# Variants of a minibinder against a Mycobacteriaceae DUF222 domain-containing protein

The target was a DUF222 domain-containing protein from Mycobacteriaceae.

Target sequence: MSSTATPLATQASPAERRDALFDELAELTGQRNAIDGRIVDIIAEIDGDHLWGATGCRSISALVAWKTGVAPRNADTVVAVAHRVDEFPRCMAGLREGRLSLDQVGVIAERAADGSDDHYADLAAVATVTQLRTAVKLEPRPDPTLKPEPPPAFVKTDIPGEDHVTWKI

Starting binder sequence: SRHMNERELKALARALASFFVYLNDRAGGKLTARQVSEIMDLFRDFAEYQAGSQADEVMRFTRKFIREALQ

All structures and binding effects described here were computed, not measured.

## p.Leu42Tyr

With p.Leu42Tyr, predicted binding improved relative to the starting design. Leu42, on binder helix 2, had rested against target Thr134, Ala135 and Leu138. Tyrosine kept these contacts and also reached target Gln131, hydrogen-bonding to its backbone. The extra reach may have helped, although the binder also shifted and other hydrogen bonds rearranged. This mutant became the parent, the design on which further changes were made.

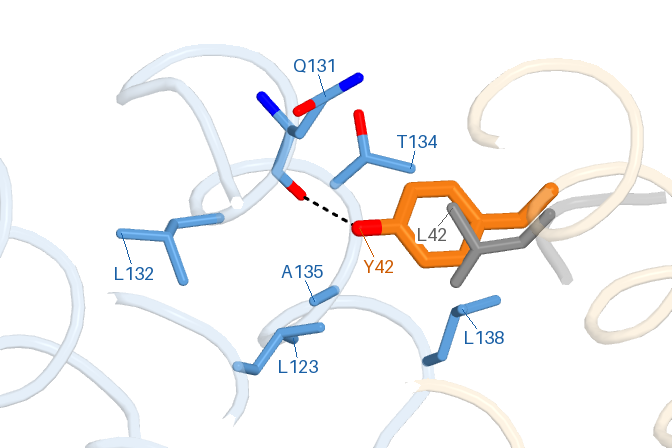
The p.Leu42Tyr site, with the old side chain gray, the new one orange, and target residues including Gln131, Thr134, Ala135 and Leu138 blue. Here and below, any dashes link polar atoms that lie close in one sampled model; the discussion ignores those that don't recur across predictions.

## p.Ala15Val + p.Leu23Phe

The p.Ala15Val + p.Leu23Phe mutant was predicted to engage the target more strongly than the parent did. On binder helix 1, Ala15 had only grazed target Asp122 and Val126, whereas valine packed against target Leu123. Phe23 retained leucine's contacts with target Leu138 and Glu139 and added Pro140. Both larger side chains plausibly buried more nonpolar surface, but the pose moved and neither could be credited alone. Both were carried forward.

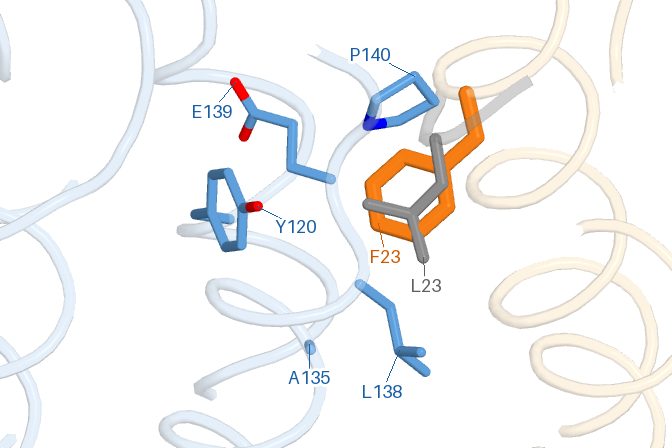
The p.Leu23Phe site with target Leu138, Glu139 and Pro140.

## p.Val15Ile

In predicted binding, p.Val15Ile was neither a gain nor a loss. Isoleucine kept the contact with target Leu123 and extended to Val126, suggesting that its extra carbon was accommodated but unnecessary. The parent was retained.

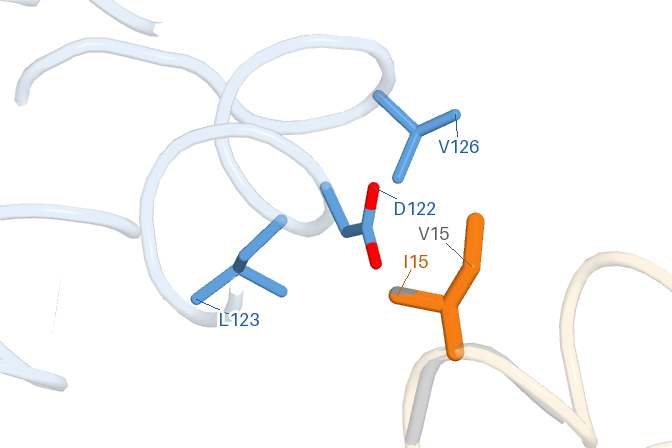
Overlay of p.Val15Ile beside target Asp122, Leu123 and Val126.

## p.Phe46Ile

The p.Phe46Ile change rendered the binder more potent than the parent in the predictions. On helix 2, phenylalanine had touched target Leu123, Val126, Ala127 and Gln131; isoleucine kept only Gln131. Elsewhere, binder Leu12 met target Val126, and binder Asp45 regained a hydrogen bond to target Gln131. The smaller side chain may have let its neighbours settle better. This mutant became the parent.

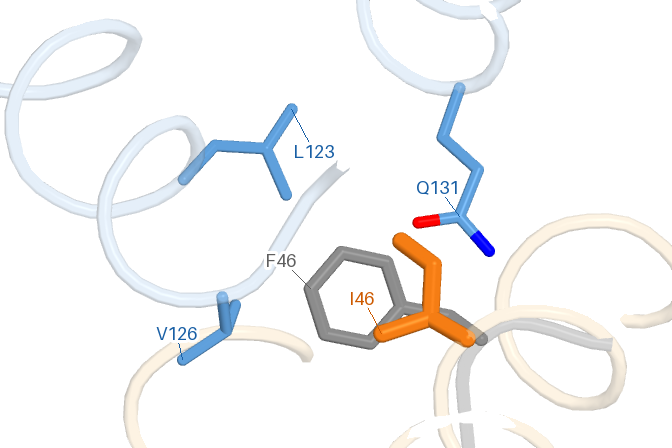
Overlay of p.Phe46Ile beside target Leu123, Val126 and Gln131.

## p.Tyr42His + p.Arg67Met

With p.Tyr42His + p.Arg67Met, predicted binding stayed about level. Histidine, another ring able to donate a hydrogen bond, reproduced tyrosine's packing and its bond to the backbone of target Gln131. On binder helix 3, Met67 lost arginine's contact with target Trp167 at no evident net cost. Neither change was kept.

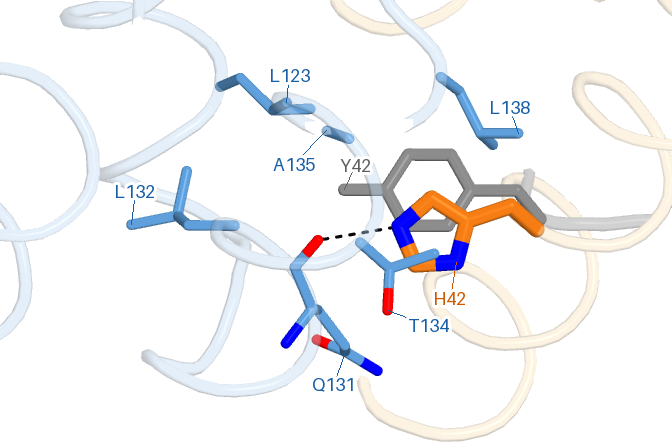
The p.Tyr42His site with target Gln131, Thr134, Ala135 and Leu138.

## p.Tyr22Phe + p.Arg63Gln

The p.Tyr22Phe + p.Arg63Gln mutant was predicted to bind less strongly than the parent. Tyr22, on binder helix 1, had lain against target Ser116, His119 and Glu139, hydrogen-bonding to the last. Lacking the hydroxyl, phenylalanine left Glu139 and touched target Tyr120. Binder Gln63 also lost arginine's contact with target Trp167, so either change could have been responsible. The parent stood.

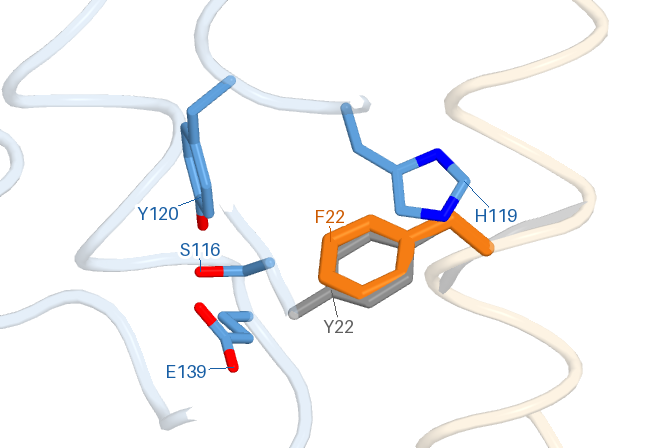
Overlay of p.Tyr22Phe beside target Ser116, His119, Tyr120 and Glu139.

## p.Asn5Thr

In modelled binding, p.Asn5Thr made little difference. Neither side chain at this binder loop position held a lasting contact with the target, and the change was dropped.

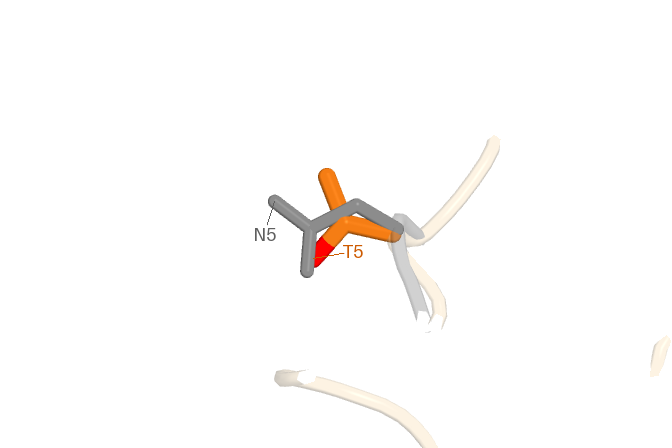
Overlay of p.Asn5Thr, with no target residue close enough to draw.

## p.Ile39Tyr + p.Tyr42Leu

Together, p.Ile39Tyr + p.Tyr42Leu raised predicted affinity above the parent's. Ile39, on binder helix 2, had only brushed target Leu138. Tyrosine packed against Leu138 and Pro140 and hydrogen-bonded to the Leu138 backbone. The restored binder Leu42 touched target Gln131, Thr134 and Ala135 but gave up Leu138 and the bond to Gln131.

The ring at 39 may have taken over coverage of Leu138, though the pair did not separate the two effects. Binder Tyr22 lost its hydrogen bond to target Glu139, suggesting that this bond was dispensable here. Both changes were carried forward.

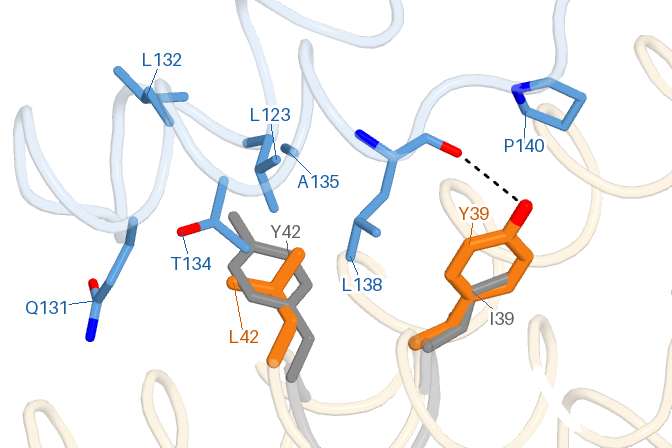
The p.Ile39Tyr + p.Tyr42Leu sites with target Gln131, Thr134, Ala135, Leu138 and Pro140.

## p.Gln35Val + p.Tyr49Phe

With p.Gln35Val + p.Tyr49Phe, predicted binding remained much the same despite a shifted pose. Binder position 35 stayed peripheral, grazing target Leu138 instead of Pro140. Binder Phe49 lay against target Thr128 as tyrosine had, so that contact apparently needed no hydroxyl. The parent was retained.

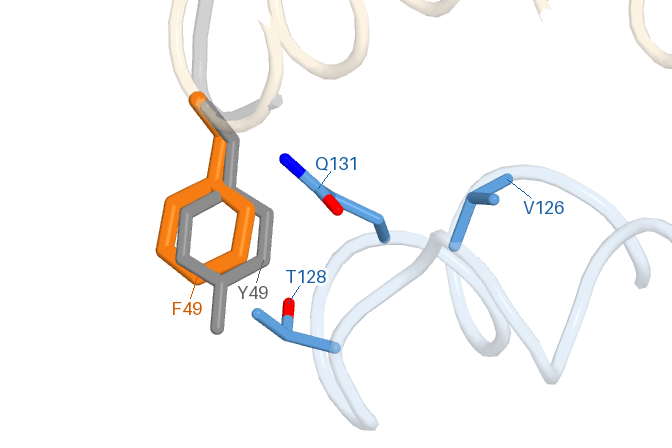
Overlay of p.Tyr49Phe beside target Val126, Thr128 and Gln131.

## p.Gln35Met + p.Asp45His

The p.Gln35Met + p.Asp45His mutant was predicted to bind about as strongly as the parent. Methionine packed against target Pro140, which glutamine had only skimmed. Binder His45 kept the backbone hydrogen bond to target Gln131 but lost aspartate's side-chain bond and packing there. The effects may have cancelled, or both may have been small. Neither change was kept.

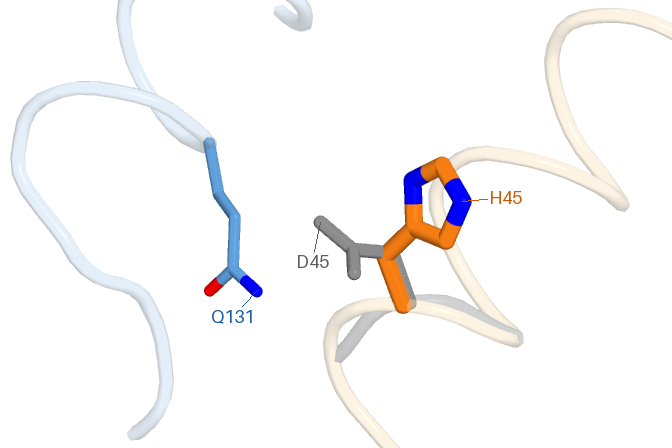
The p.Asp45His site with target Gln131.

## p.Arg34Glu

In computed binding, p.Arg34Glu was neither an advance nor a setback. The pose moved, but neither residue at this helix 2 position consistently reached the target, probably explaining why charge reversal was tolerated. The parent stood.

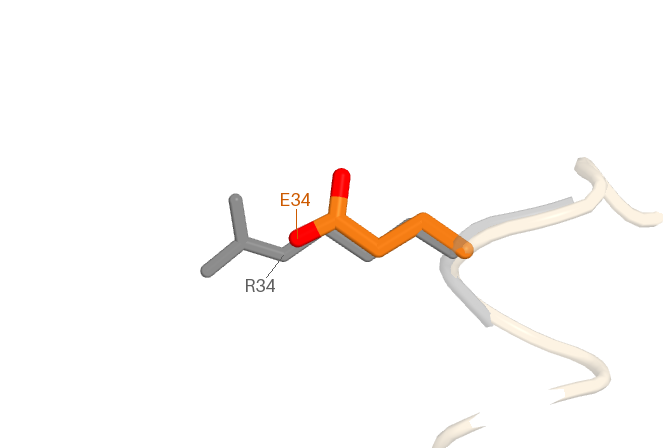
The p.Arg34Glu site, with no target residue close enough to draw.

## p.Gln35Ile + p.Tyr49Phe

The pair p.Gln35Ile + p.Tyr49Phe left predicted affinity near the parent's. Binder Ile35 made no stable contact, while Phe49 again met target Thr128. Binder Arg26 gained contacts with target Ala113, Glu139 and the Pro140 backbone as binder Tyr22 withdrew from Glu139, with no net benefit. The pair was dropped.

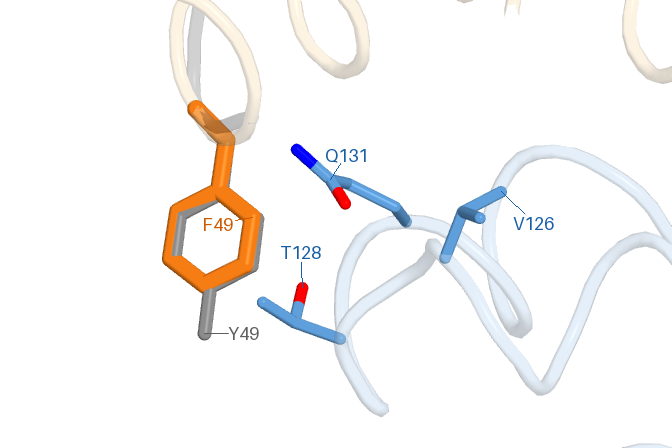
Overlay of p.Tyr49Phe with target Val126, Thr128 and Gln131.

## p.Tyr39Thr

With p.Tyr39Thr, predicted binding persisted essentially unchanged. Threonine lost the bond to target Leu138 and the packing against Pro140. Possibly in compensation, binder Leu42 reached Leu138 and binder Tyr22 recovered its hydrogen bond to target Glu139. Tyr39 thus appeared replaceable, and its contacts alone did not explain the earlier gain. The parent was retained.

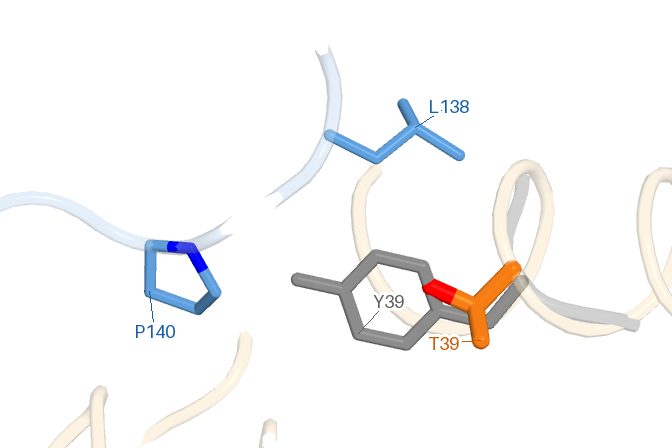
The p.Tyr39Thr site with target Leu138 and Pro140.

## p.Tyr22Ser + p.Leu42Thr

The p.Tyr22Ser + p.Leu42Thr mutant was predicted to engage the target far less strongly than the parent did. Serine hydrogen-bonded to target His119 but no longer reached Ser116 or Glu139. Threonine merely skimmed target Gln131, Thr134 and Ala135, where leucine had packed. The binder shifted, and its Phe23 left target Leu138 for Ser116 and Tyr120. Small polar residues probably left the interface underfilled, though each one's share was unresolved. Both were discarded.

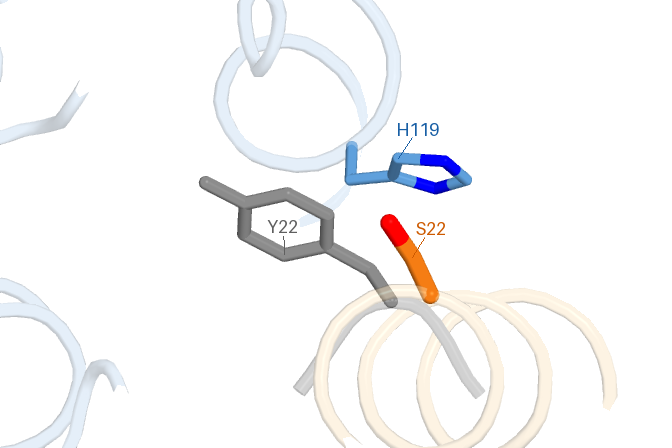
Overlay of p.Tyr22Ser beside target His119.

## p.Gln35Ile + p.Glu38Gly

In predicted binding, p.Gln35Ile + p.Glu38Gly was roughly neutral. Binder Glu38 had packed against target Leu138, which both new residues only grazed. Binder Arg26 lost its salt bridge to target Glu139, while binder Phe23 traded Leu138 for target Ser116 and Tyr120, perhaps offsetting the losses. The parent stood.

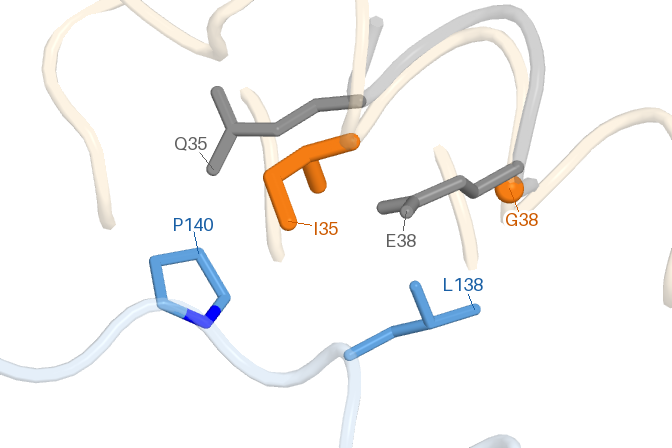
The p.Gln35Ile + p.Glu38Gly sites with target Leu138 and Pro140.

## p.Phe65Tyr

The p.Phe65Tyr change left the modelled binder about as potent as the parent. Neither ring at this helix 3 position steadily touched the target, so the hydroxyl presumably had little to offer. It was not kept.

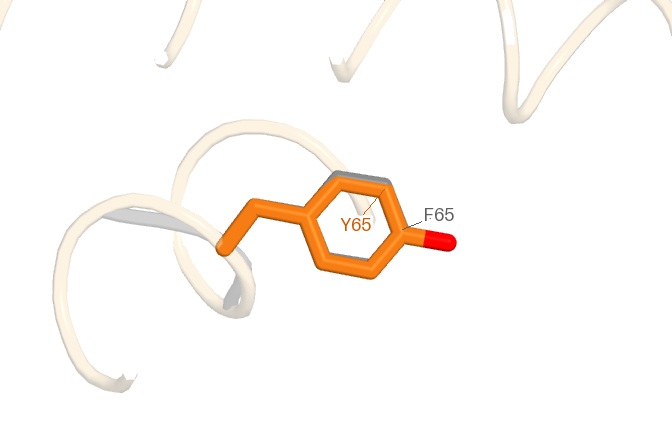
Overlay of p.Phe65Tyr, with no target residue close enough to draw.

## p.Phe23Leu + p.Glu38Gln

With p.Phe23Leu + p.Glu38Gln, predicted binding held about steady. Leucine retained target Glu139 and Pro140 but lost Leu138, against which glutamine packed as glutamate had. Binder Tyr22 regained target Tyr120 and its bond to Glu139. In this combination, neither the ring at 23 nor the charge at 38 seemed necessary. The parent was retained.

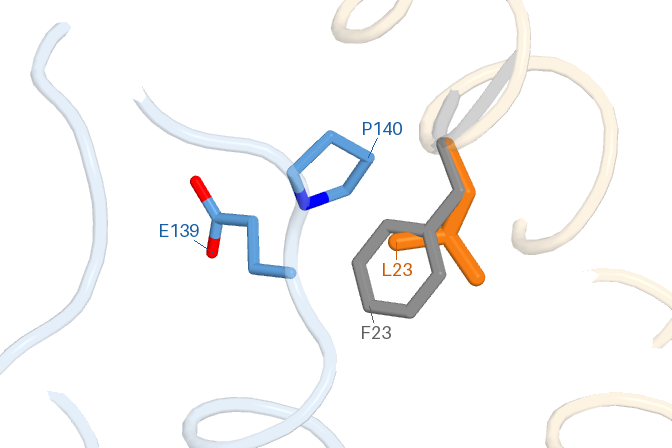
Overlay of p.Phe23Leu beside target Glu139 and Pro140.

## Final design and target preferences

The best design carried p.Ala15Val + p.Leu23Phe + p.Ile39Tyr + p.Phe46Ile, with position 42 back at leucine. Its predicted binding far exceeded the starting design's, and its interface was modelled with confidence.

Final binder sequence: SRHMNERELKALARVLASFFVYFNDRAGGKLTARQVSEYMDLFRDIAEYQAGSQADEVMRFTRKFIREALQ

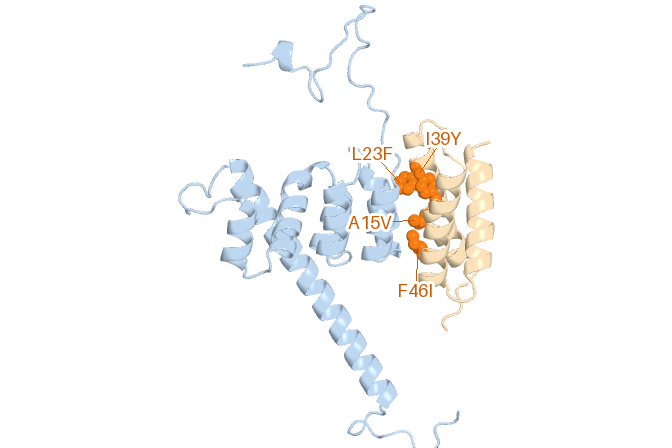
The final complex, with the target pale blue, the binder pale orange, and side chains that differ from the start as orange spheres.

The predictions favored a largely nonpolar face across binder helices 1 and 2. On helix 1, this meant valine or isoleucine at 15, tyrosine at 22 against target Ser116, His119 and Glu139, and phenylalanine or leucine at 23 beside target Pro140. On helix 2, it meant isoleucine rather than phenylalanine at 46 and a substantial side chain at 42 against target Gln131, Thr134 and Ala135. Tyrosine was preferred at 42 alongside binder Ile39, but leucine paired with Tyr39 or Thr39 fared best.

Several binder contacts were never varied: Phe19 against target His119, Tyr120, Leu123 and Ala135, the Arg26 salt bridge to target Glu139, and the Gln50 hydrogen bond to the backbone of target Val126. Changes tried at binder positions 5, 34, 35, 38, 45, 49, 65 and 67 offered no evident gain. The predictions argued against combining Phe22 with Gln63 in the binder, and most strongly against placing small polar residues at both 22 and 42.